The target is a CheW-like domain-containing protein from Cyanophyceae. Its binding site combines strand residues with neighbouring loops, offering both nonpolar and polar side chains to an 82-residue helical minibinder.

Target sequence: MSSTNLSTKLETLLPHLFNPQTIPGEPYLRFQLTSEISGVISMDKVQETIVIPSSQITPIPNMKGSFIGLMNGHHSIFSVFDFAQLLNLSASYSSSQLLHLIIVRLPFKNNSNESLLGLSVQQILGLTRLSQDSLEPLTKNVPQELLPVISGYFLNHEKQIFSFDLEKIITACF

Starting binder: QDLSIEDVEKAIKLFLEIIAPNQSKEQLKKIIETLKEIFLKQNNLEQFILFLKQFFKLNFGDFDAEDFKDIDDIMKFLERFQ

None of these binders has been made or assayed, so every structure and outcome is computed. Each design mutates the best design so far, initially the starting binder, and is compared with it.

## Design 1: positions 38, 50 and 53

The model suggests that isoleucine 38 to leucine, leucine 50 to tyrosine and lysine 53 to isoleucine leave affinity about where it was. Originally, Ile38 in helix 2 touches target Asn72 and Ile77, while Leu50 and Lys53 in helix 3 meet target Phe108. The variant's placement is uncertain, so its contacts cannot be read. The starting binder stays.

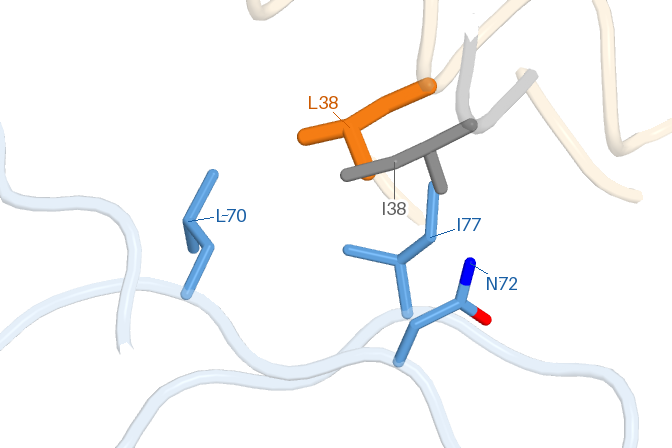
Isoleucine 38 to leucine near target Leu70, Asn72 and Ile77, with the old side chain gray, the new one orange and target residues blue. Here and below, any dashes link polar atoms that lie close in one sampled model; the text goes by what most predictions agree on, which may be fewer bonds.

## Design 2: positions 54 and 57

Predicted binding after glutamine 54 to aspartate and lysine 57 to arginine, both in helix 3: improved, tentatively. Asp54 retains glutamine's contact with target Phe108 and hydrogen bond to target Ser115. Lys57 only grazed target Phe174, whereas Arg57 rests against Phe108. A carboxylate suits a serine hydroxyl, and arginine's flat end suits an aromatic ring, so either may help. Both are carried forward.

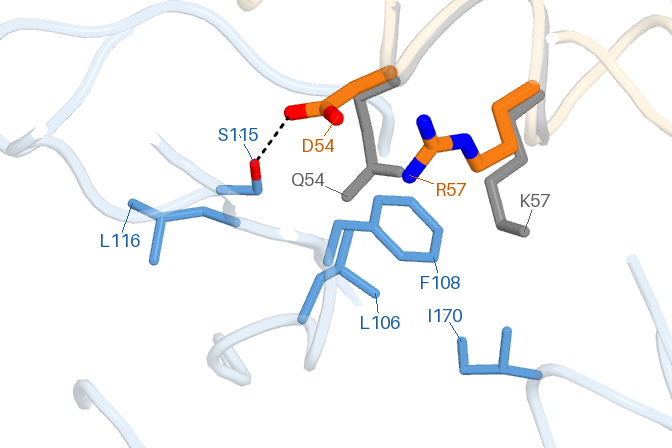
Glutamine 54 to aspartate and lysine 57 to arginine, near target Phe108 and Ser115.

## Design 3: positions 19 and 58

With isoleucine 19 to leucine and leucine 58 to methionine, the binder's predicted hold is weaker. Ile19 in helix 1 touched target Ile60, and Leu58 in helix 3 lay against target Phe81 and Phe174. No reliable arrangement emerges. Both replacements are nonpolar, so shape may matter. Neither is kept.

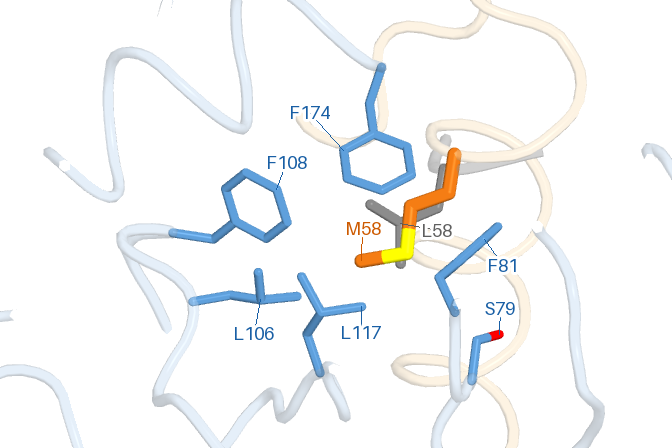
Leucine 58 to methionine among target Phe81, Leu106, Phe108 and Phe174.

## Design 4: positions 31, 39 and 59

For modelled binding, combining isoleucine 31 to glutamate, phenylalanine 39 to leucine and asparagine 59 to aspartate is strongly detrimental. In helix 2, Ile31 met target Pro61 and Phe39 met target Ile77; Asn59 in helix 3 touched target Met63 and Phe67. The variant cannot be placed confidently and is dropped. Charges beside nonpolar surfaces are a plausible cause, since burying them means shedding water.

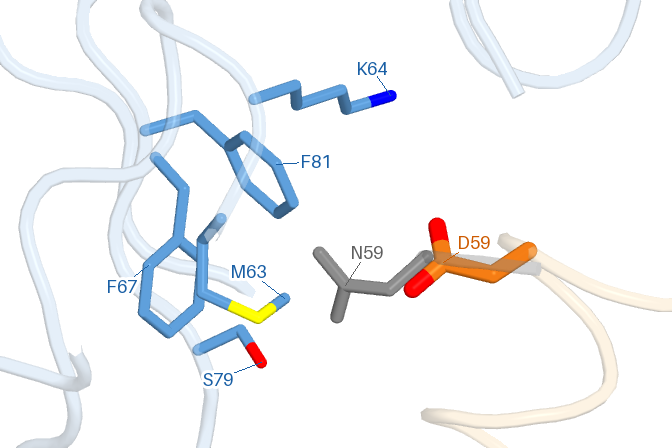
Asparagine 59 to aspartate, laid onto the earlier pose near target Met63, Lys64 and Phe67.

## Design 5: positions 47 and 51

Next come glutamine 47 to alanine and phenylalanine 51 to methionine, in helix 3. This binder is predicted to bind more weakly than the best design so far. Ala47, like glutamine, only brushes target His75 and Asn113, and Met51 preserves the contacts with target Leu70 and Ile77. Contacts shift elsewhere, including the loss of Ile19's with target Ile60, but give no clear explanation. The pair is discarded.

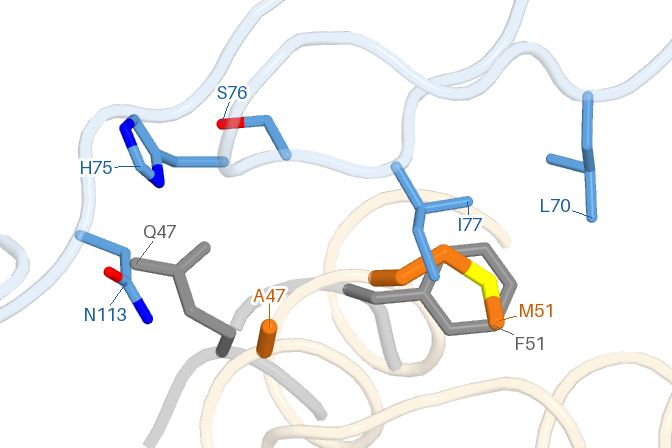
Phenylalanine 51 to methionine and glutamine 47 to alanine, near target Leu70, His75 and Ile77.

## Design 6: positions 46 and 51

The model suggests that glutamate 46 to aspartate and phenylalanine 51 to glutamate leave affinity far lower. Glu46 in helix 3 lightly touched target Ser112 and Asn113. The new contacts are unresolved, but Glu51 would bring a charge toward the target's nonpolar Leu70 and Ile77, which may be costly. Neither is retained.

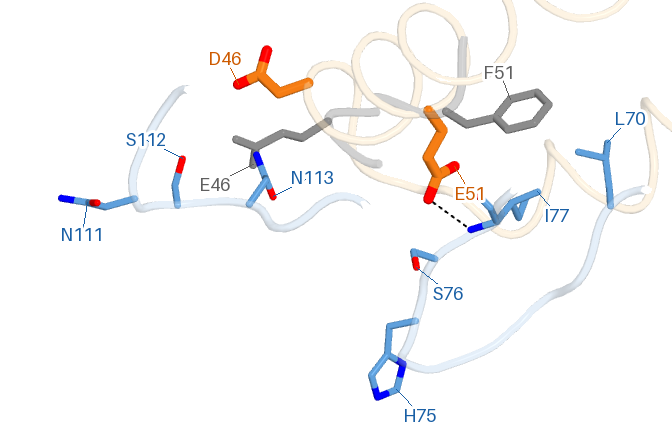
Phenylalanine 51 to glutamate and glutamate 46 to aspartate, near target Leu70, Ile77, Ser112 and Asn113.

## Design 7: positions 55 and 59

Predicted binding after phenylalanine 55 to leucine and asparagine 59 to glutamate: greatly reduced, tentatively. Phe55 in helix 3 spanned target Ile60, Met63, Phe67 and Leu70, with Asn59 alongside. The model finds no dependable fit. Leucine may underfill this hydrophobic patch, or glutamate may suit it poorly. Both are dropped.

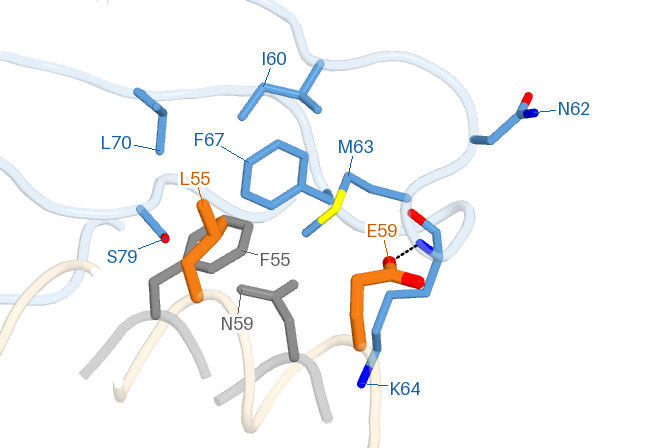
Phenylalanine 55 to leucine and asparagine 59 to glutamate, near target Ile60, Met63, Phe67 and Leu70.

## Design 8: positions 32, 42 and 50

With isoleucine 32 to valine, glutamine 42 to asparagine and leucine 50 to glutamate, the predicted hold is essentially unchanged. Position 32 in helix 2 has no stable target contact either way. Further along that helix, the shorter Asn42 loses glutamine's hydrogen bond to target Asn72. Position 50 trades packing against target Asn113 for a glancing touch on Asn110. A new hydrogen bond from Gln47 to the backbone of target His75 may compensate. Nothing is carried forward.

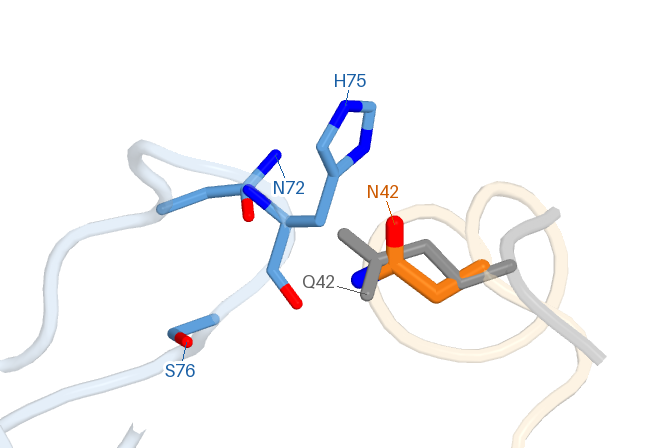
Glutamine 42 to asparagine beside target Asn72, His75 and Ser76.

## Design 9: positions 20, 47 and 59

As far as predicted binding goes, combining alanine 20 to glutamate, glutamine 47 to glycine and asparagine 59 to phenylalanine is very detrimental. Ala20, in a loop, skimmed target Pro61 and Asn62, and Gln47 also made only light contact. The variant's position is unclear, and it is dropped. Both acidic and aromatic replacements for Asn59 now accompany large losses, perhaps because it needs to be small and neutral, though it never changes alone.

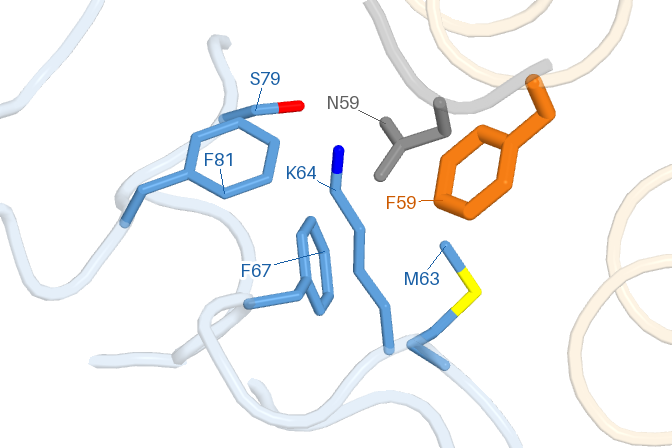
Asparagine 59 to phenylalanine, laid onto the earlier pose near target Met63, Phe67 and Phe81.

## Design 10: positions 28, 50 and 51

Consider leucine 28 to isoleucine, leucine 50 to aspartate and phenylalanine 51 to glycine. This binder is expected to bind more strongly than the best design so far. Position 28 in helix 2 remains without a lasting target contact. Asp50 hydrogen-bonds to target Asn113, which leucine merely touched, and meets Asn111. Gly51 gives up most of the ring's contacts, but binder Phe48 now reaches target Ile77, and Ile19's backbone bonds to target Asn62. Removing the ring may let the binder settle differently, as methionine and glutamate might not. All three are kept.

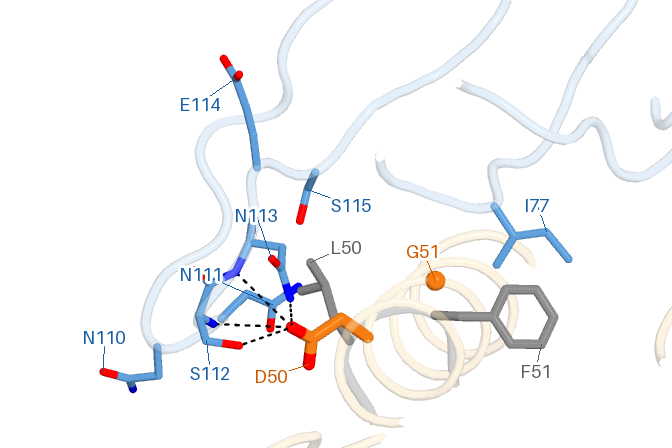
Leucine 50 to aspartate and phenylalanine 51 to glycine, near target Ile77, Asn111 and Asn113.

## Design 11: positions 14, 38 and 54

The model suggests that leucine 14 to glutamate, isoleucine 38 to valine and aspartate 54 to valine lower affinity. Position 14 in helix 1 makes no consistent target contact. Val38 keeps target Ile77 and exchanges Asn72 for Thr58 and Leu70. Val54 cannot make aspartate's hydrogen bonds to target Asn111 and Ser115, a likely contributor to the loss. None is kept.

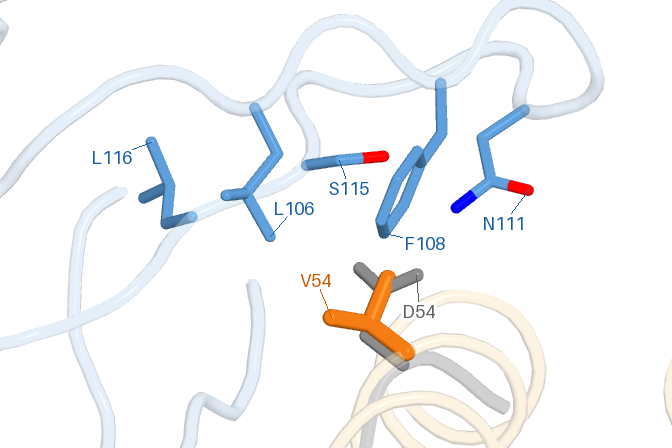
Aspartate 54 to valine near target Phe108, Asn111 and Ser115.

## Design 12: positions 19 and 54

Predicted binding after isoleucine 19 to glycine and aspartate 54 to glutamine: sharply reduced, tentatively. No trustworthy complex emerges. Glycine may loosen the backbone that bonded to target Asn62, while the longer, neutral glutamine may suit target Asn111 and Ser115 less well than aspartate. Both are set aside.

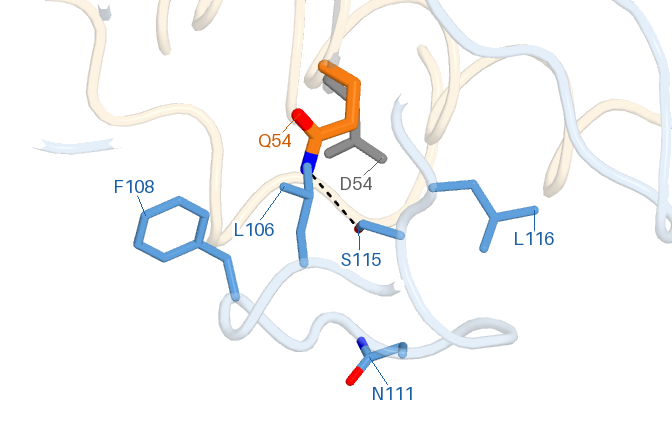
Aspartate 54 to glutamine beside target Phe108, Asn111 and Ser115.

## Design 13: positions 42 and 47

With glutamine 42 to isoleucine and glutamine 47 to isoleucine, the predicted hold is much stronger. Ile42 gives up hydrogen bonds to target Asn72 and the Ser76 backbone, and lies against target His75, Ser76 and Ile77. Position 47 moves from target His75 to Ser76, keeping Asn113. Exposed hydrogen bonds compete with water, so covering this surface with branched nonpolar side chains may be worth more. Both are carried forward.

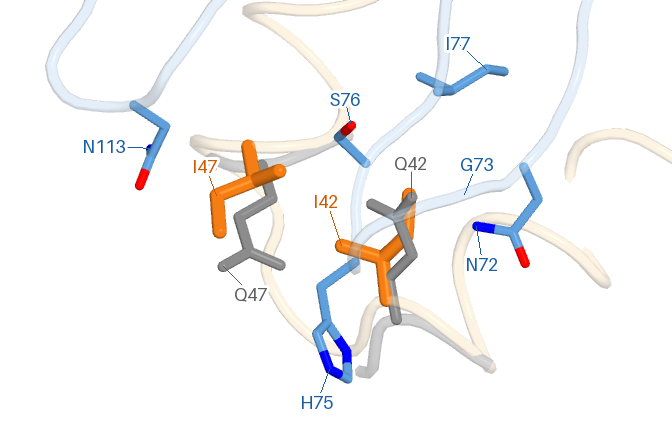
Glutamines 42 and 47 to isoleucine, around target His75, Ser76, Ile77 and Asn113.

## Design 14: positions 41 and 46

For computed binding, lysine 41 to leucine with glutamate 46 to aspartate is highly detrimental. Position 41 in helix 2 just grazes target Asn72 either way. Glu46 had been hydrogen-bonding to target Ser112, and Asp46 loses that bond. Design 6 shares this shortening and also fares badly, suggesting that reach matters. The pair is discarded.

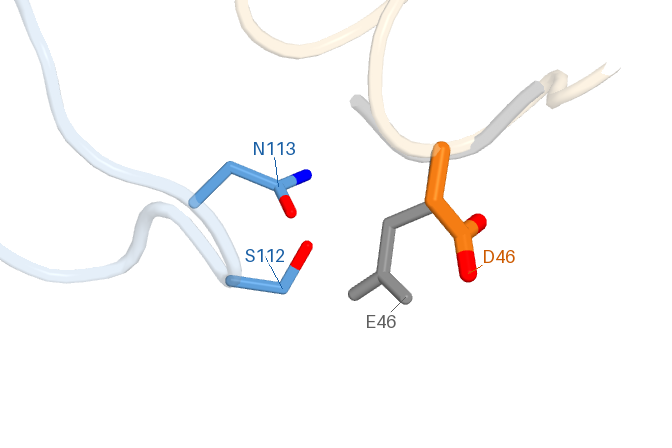
Glutamate 46 to aspartate beside target Ser112 and Asn113.

## Design 15: positions 23 and 30

Take glutamine 23 to lysine, in a loop, and lysine 30 to glutamate, in helix 2. This binder is predicted to bind more weakly than the best design so far. Lys23 exchanges contact with target Pro61 for a hydrogen bond to the Asn62 backbone. Glu30 newly touches Pro61 and bonds to Asn62. However, binder Ala20 and Ile31 leave Pro61, and Ile19 loses its backbone bond, apparently outweighing the gains. Neither is kept.

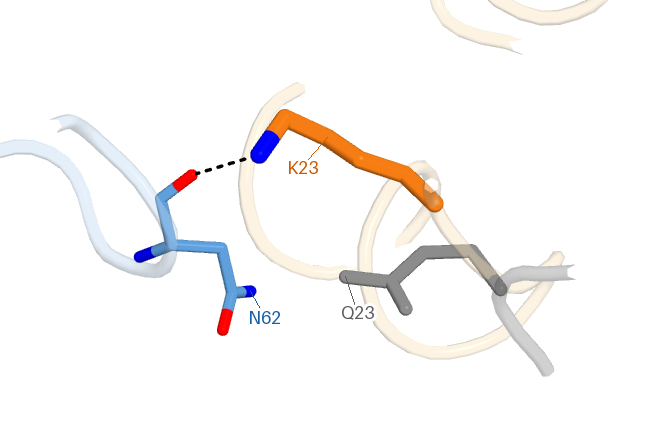
Glutamine 23 to lysine beside target Asn62, with the old binder laid onto the new pose.

## What this target wants

Design 13 is the best overall, with a confidently modelled interface and far stronger predicted binding than the start.

Final binder: QDLSIEDVEKAIKLFLEIIAPNQSKEQIKKIIETLKEIFLKINNLEIFIDGLKDFFRLNFGDFDAEDFKDIDDIMKFLERFQ

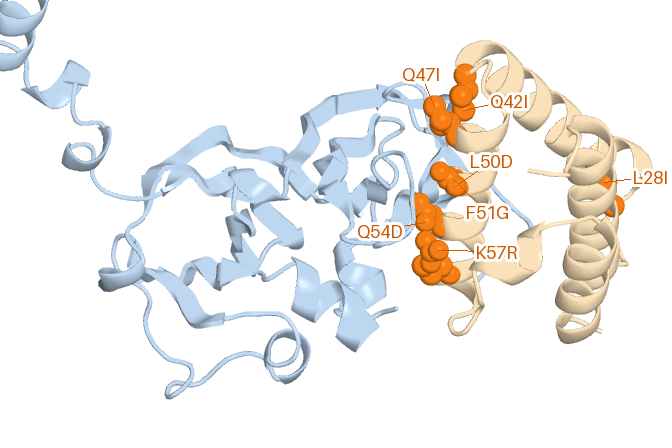
The final complex, with the target pale blue, the binder pale orange and side chains that differ from the start as orange spheres.

The predictions favor a hydrophobic centre: aromatic Phe55 against target Ile60, Met63, Phe67 and Leu70, and branched Leu58 against target Phe81, Leu106, Phe108 and Phe174, with small, neutral Asn59 alongside. They also favor nonpolar Ile38, Ile42, Ile47 and Phe48 around target Ser76 and Ile77, with glycine at binder position 51.

At the edges, they favor long, acidic Glu46 reaching target Ser112, short, acidic Asp54 at target Ser115, and Arg57 against target Phe108. Binder Ile19, Ala20, Gln23 and Ile31 hold the target loop at Pro61 and Asn62.

The predictions disfavor charges facing nonpolar patches, shortening Glu46, replacing Asp54 or Asn59, and adding hydrogen bonds at the expense of packing on Pro61. Because mutations always come in groups, each single-position preference remains an inference.